# Design review: a minibinder for a Reinekea acetyltransferase

The target was ribosomal-protein-alanine N-acetyltransferase from Reinekea, or possibly one domain of it.

Target sequence: MTLSLVPALASELPYLAQLSSQSLDSTLGSDALQSYLIQQALFSLHAEGQPIGLLVQQVVLDEAELIQILIDPLFCGRGFAASALTYWHRGLALQGVSRVVLEVRQTNMPALALYQRAGYQSVGMRKNYYHYADSLVDAWVMALNLPAGPQGA

Starting binder: MIFMFAPKKVPISEETKKYILKMAKKIFDPKKAKIVLKEDDDFYYLYIEEDGVEFYIGFEKEK

None of these binders was made or tested; all structures and effects on binding are computed predictions.

## Round 1: position 3

The mutation was F to L at position 3, in the binder's first strand. F3 had paired its backbone with target L5 and rested against target P7. Predicted binding went up, and the variant became the running best. Leucine kept both interactions and added target V6, perhaps because a smaller side chain fitted this strand pairing more easily.

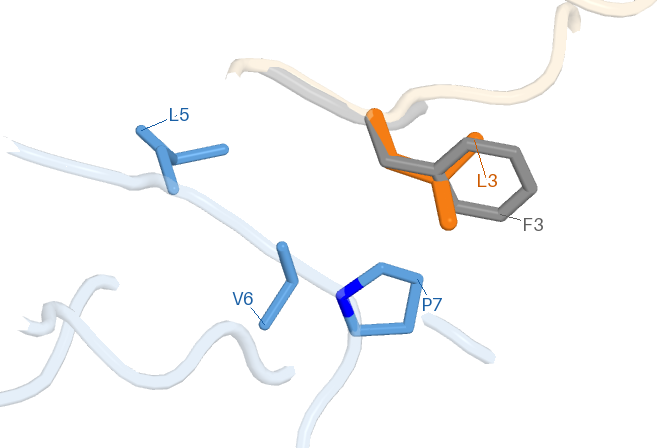
F to L at position 3, with the old side chain gray, the new one orange, and target L5, V6 and P7 blue. Here and below, any dashes link polar atoms that lie close in one sampled model; some don't hold up in repeat predictions, and the text doesn't count them.

## Round 2: position 6

A to P at position 6 changed a binder loop residue that had touched target Q95. The variant's predicted affinity sank below the running best, and it was set aside. Proline met target Q40 and F43 and formed a backbone hydrogen bond to Q95, but the pose moved and binder M1 and I2 left target L5. That rearrangement may have cost more than proline gained.

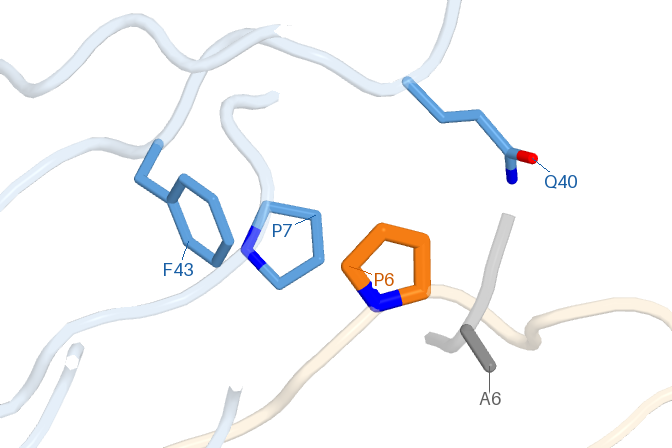
A to P at position 6 near target P7, Q40 and F43, with the old binder overlaid on the new pose.

## Round 3: positions 6 and 19

A to P at position 6 was combined with Y to E at position 19. Binder A6 had touched target Q95, while Y19, in the helix, had only grazed target G96. The pair was expected to strengthen binding, and both mutations were carried forward.

Proline made the same contacts as in round 2, and the pose again moved, bringing binder M1 against target L3, S4 and Y87. The comparison with round 2 showed that E19 helped when proline was present. It had no lasting target contact, so the contacts did not explain why.

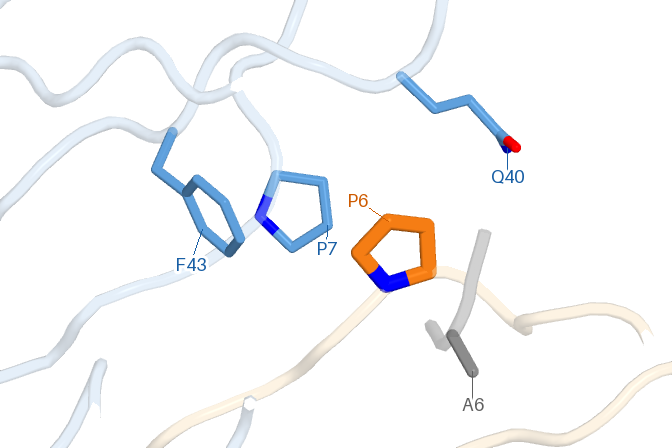
A to P at position 6 beside target P7, Q40 and F43, with the old binder superimposed on the new pose.

## Round 4: positions 1 and 4

The mutations were M to G at position 1 and M to K at position 4. Binder M1 had lain against target L3, S4 and Y87; M4 had touched target V6 and paired its backbone with L5. Predicted binding fell far below the running best, with no reliable placement on the target. Losing a nonpolar side chain or adding a charge could each have disturbed the strand pairing.

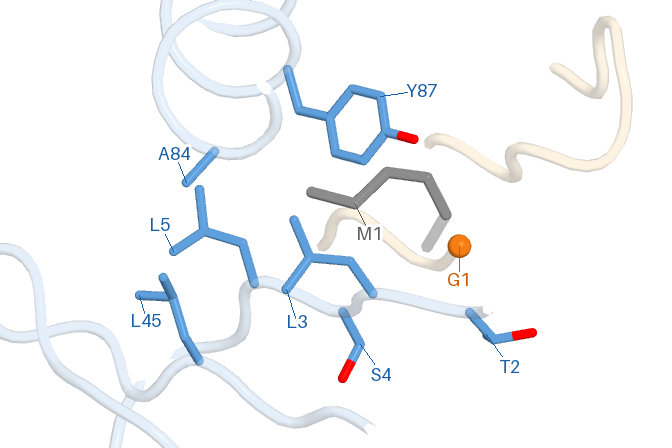
M to G at position 1, with target T2, L3, S4, L5, L45, A84 and Y87.

## Round 5: position 57

I to T at position 57 altered a binder strand residue that had leaned on target L94 and Q95. Predicted affinity dropped far below the running best. Threonine still touched L94 and hydrogen-bonded to Q95, but the pose changed and binder M1 lost its contacts. The polar bond apparently could not replace isoleucine's larger nonpolar surface.

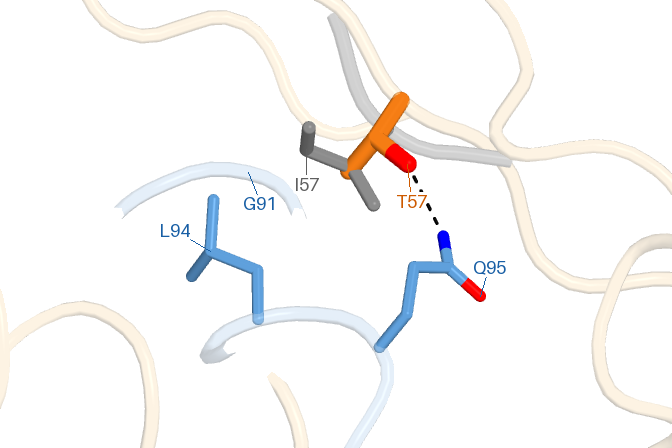
I to T at position 57, with target G91, L94 and Q95.

## Round 6: position 24

A to K at position 24 replaced a binder helix residue that had just brushed target L94. There was reason to expect much weaker binding, and no dependable pose emerged. Alanine probably occupied a tight space with little room for a long, charged side chain.

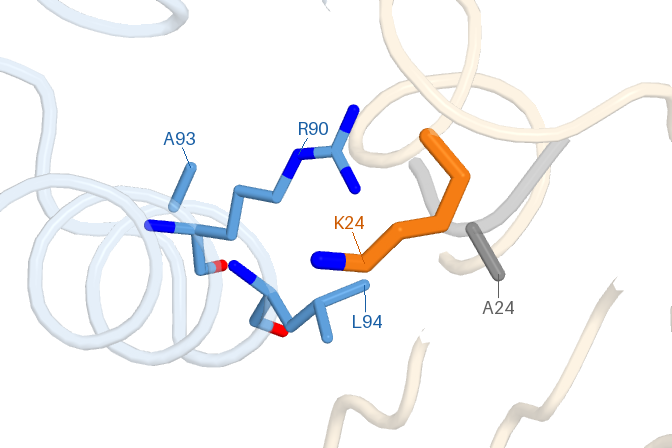
A to K at position 24 near target R90, A93 and L94, with the variant overlaid on the earlier pose.

## Round 7: positions 3 and 5

L to W at position 3 came with F to W at position 5. Binder L3 had touched target Y87, and F5 had nestled among target F43, W88, G91, L92 and Q95. Predicted binding went sharply down against the running best.

The pose moved: binder W3 paired its backbone with target L5, while W5 lay against target P7 and Q40, hydrogen-bonding to Q40 and, through backbone, Q57. One or both tryptophans may have been too bulky for the earlier arrangement.

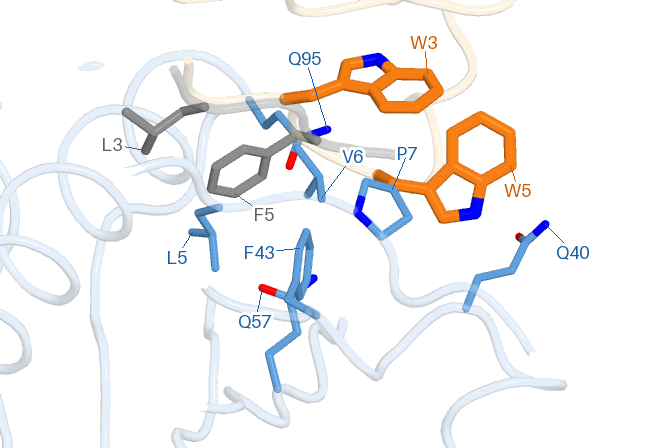
F to W at position 5 and L to W at position 3, with target L5, V6, P7, Q40, F43, Q57 and Q95.

## Round 8: position 1

M to I at position 1 changed the binder residue resting on target L3, S4 and Y87. The variant's predicted affinity sank well below the running best. Isoleucine gave up those contacts for backbone pairing with target L5, and binder F5 lost target L92 and Q95. The shorter, branched side chain may have favored a different strand alignment.

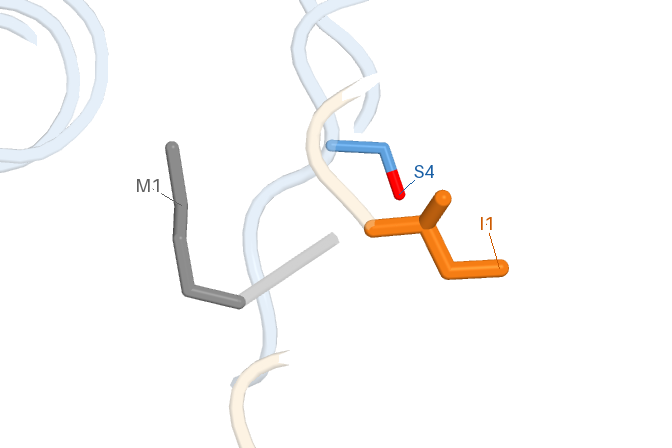
M to I at position 1 beside target S4, with the old binder overlaid on the new pose.

## Round 9: positions 51 and 59

The mutations were D to N at position 51 and F to P at position 59. Binder D51, in a loop, had made no persistent target contact; F59, in a strand, had covered target L94 and Q95. Binding was expected to be far weaker, and the complex could not be modelled with confidence. Proline was the likelier cause, since it removed both an aromatic ring and a backbone hydrogen-bond donor, but neither mutation was tried alone.

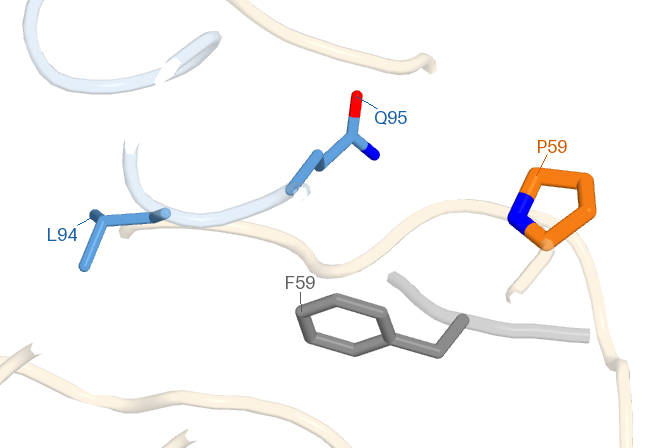
F to P at position 59 near target L94 and Q95, with the variant superimposed on the earlier pose.

## Round 10: positions 3 and 23

L to I at position 3 accompanied M to F at position 23. Binder L3 had touched target Y87, and M23, in the helix, target L94. Predicted binding was down relative to the running best.

Isoleucine kept Y87, and phenylalanine spread across target A93, L94 and P147 through P150. However, binder K26 lost target P147, and binder I27 lost R90 and A93. The ring may have displaced its neighbors, although isoleucine could also have contributed.

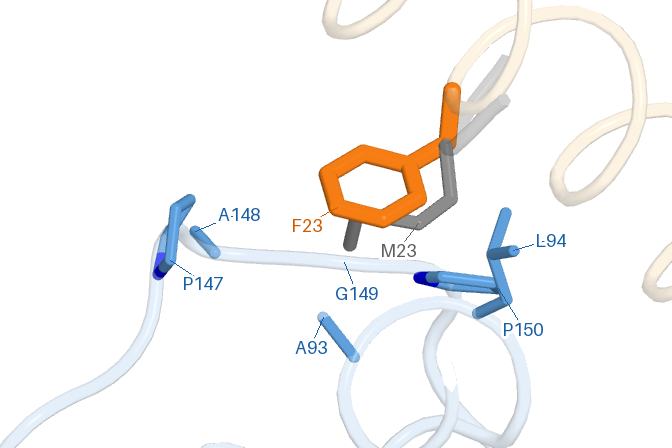
M to F at position 23, with target A93, L94, P147, A148, G149 and P150.

## Round 11: position 50

E to L at position 50 replaced a binder strand residue that only skimmed target A153, though it had formed a salt bridge with target R90 in the starting design. Predicted affinity fell far below the running best. Leucine found no stable partner, binder I27 lost target R90 and P147, and binder K26 moved from P147 to G149. A negative charge near R90 may have mattered even without a direct bridge.

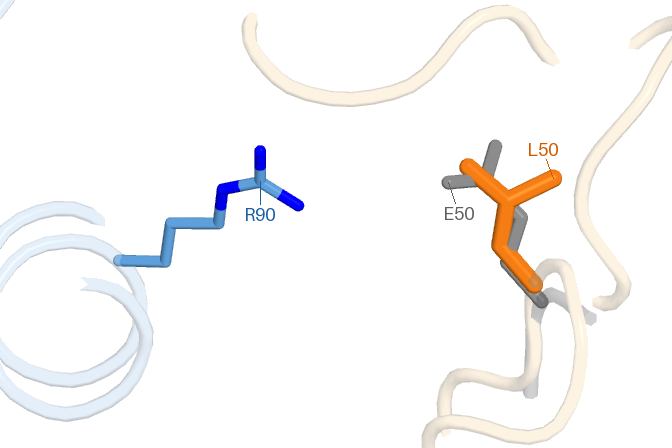
E to L at position 50, with target R90.

## Round 12: positions 23 and 24

M to L at position 23 was paired with A to L at position 24. Binder M23 had rested on target L94, which A24 only brushed. There was reason to expect much weaker binding than with the running best.

Both leucines made only glancing contact, and binder K26 and I27 lost target P147, with I27 also leaving R90. Crowding at position 24 would agree with round 6, but the loss of methionine's reach could not be excluded.

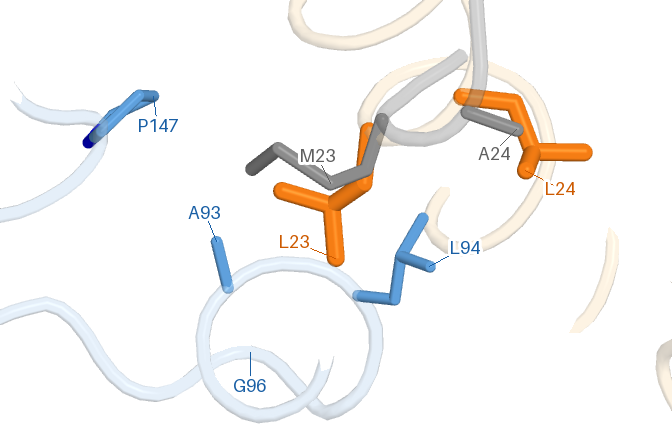
M to L at position 23 and A to L at position 24, with target A93, L94, G96 and P147.

## Round 13: position 3

L to F at position 3 restored the binder's original residue where leucine now touched target Y87. Predicted binding went up, making this variant the running best.

Phenylalanine reached target L3 and L5 as well as Y87. Binder K8 gained target V59 and binder F55 gained G91, while binder I2 left target T2 and L3. The reversal of round 1 probably reflected the pose adopted in round 3, which put position 3 in a nonpolar patch with room for a ring.

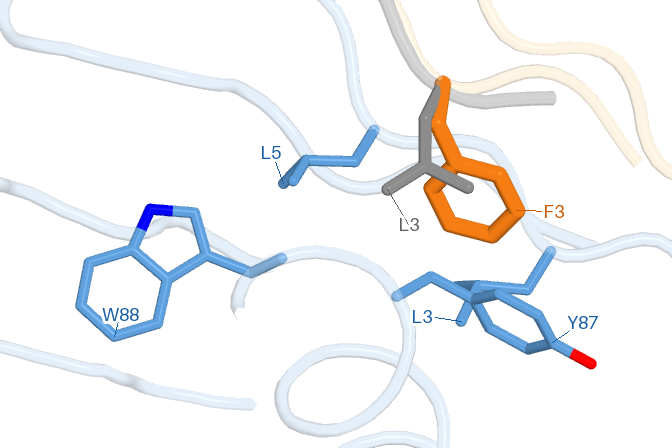
L to F at position 3, with target L3, L5, Y87 and W88.

## Round 14: position 58

G to L at position 58 changed a binder strand residue with a backbone hydrogen bond to target Q95. The variant's predicted affinity stayed about level with the running best, and glycine was retained. The bond survived, and binder F5 picked up target L92. The added side chain probably pointed away from the target.

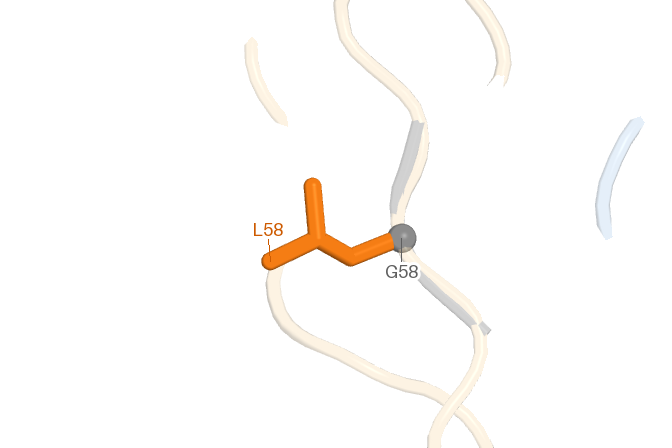
G to L at position 58, with no target residue near enough to be drawn.

## Round 15: positions 7 and 19

The mutations were P to D at position 7 and E to D at position 19. Binder P7 had lightly touched target Q40 and Q95; E19 had no regular partner. The pair was expected to weaken binding greatly, and no trustworthy pose was found. The sparse contacts did not explain this, though losing proline could have loosened the loop, and aspartate suits helices less than glutamate does.

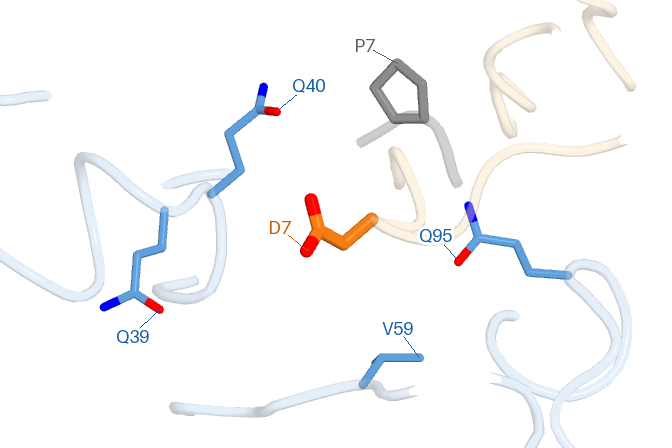
P to D at position 7 near target Q39, Q40, V59 and Q95, with the variant overlaid on the earlier pose.

## Round 16: position 8

K to G at position 8 removed a binder side chain that had lain along target V59 and Q95 and hydrogen-bonded to the backbone of target L61 and Q95. Predicted binding went far down against the running best. Glycine only grazed Q95, and binder F5 lost target F43. Lysine had probably anchored this region with both its hydrocarbon stem and its charged tip.

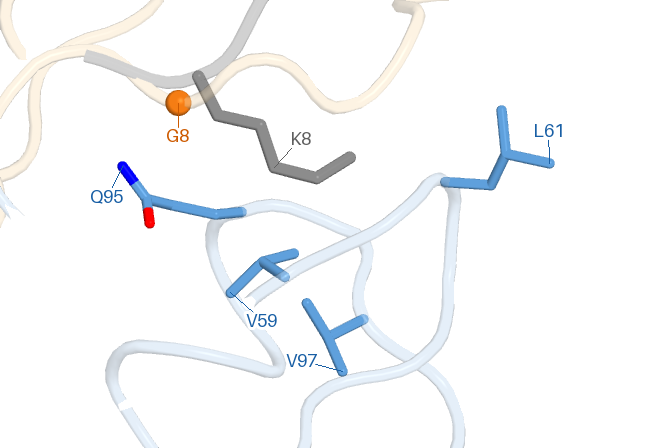
K to G at position 8, with target V59, L61, Q95 and V97.

## Round 17: positions 24 and 55

A to Y at position 24 came with F to Y at position 55. Binder A24 had brushed target L94, and F55 had covered target Y87, R90, G91 and L94. Predicted affinity sank far below the running best, and the binder's placement was uncertain. Crowding at position 24 was again plausible, as was a poorly accommodated hydroxyl at 55.

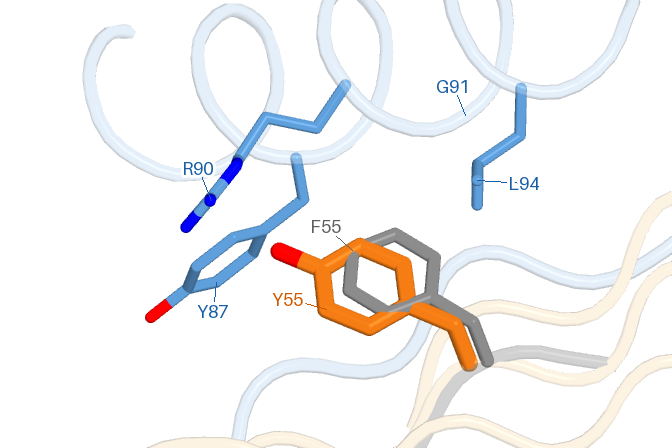
F to Y at position 55, with target Y87, R90, G91 and L94.

## The best design

The round 13 variant was the best overall, with a confidently modelled interface and predicted binding far stronger than at the start. It differed from the starting binder only by A to P at position 6 and Y to E at position 19.

Final binder: MIFMFPPKKVPISEETKKEILKMAKKIFDPKKAKIVLKEDDDFYYLYIEEDGVEFYIGFEKEK

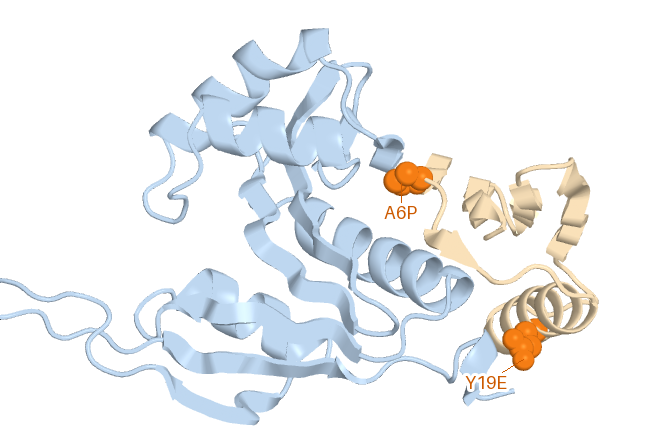
The whole final complex, with the target pale blue, the binder pale orange, and side chains that differ from the start as orange spheres.

## What this target wants

The predictions favored a binder strand paired with target L5 through the backbone at binder positions 2 and 4. Along it, they preferred methionine at 1 and phenylalanine at 3 beside target Y87, with binder F5 against target F43, W88 and G91. Binder P6 was favored together with E19, and K8 supplied the reach to target V59, L61 and Q95.

The other main anchor was the target helix from Y87 to Q95, especially L94. The favored design covered it with nonpolar binder residues: M23, I27, F28, L46, I48, V53, F55, I57 and F59. Keeping alanine at 24 and glutamate at 50 was also favored, while position 58 tolerated leucine.

The predictions argued against isoleucine at 1, glycine at 8, threonine at 57 and larger residues at 24. Tryptophans at 3 and 5 and proline at 59 were suspect, though seen only in double mutants. Extra contacts did not ensure better predicted binding, and a preference seen in one pose could reverse in another.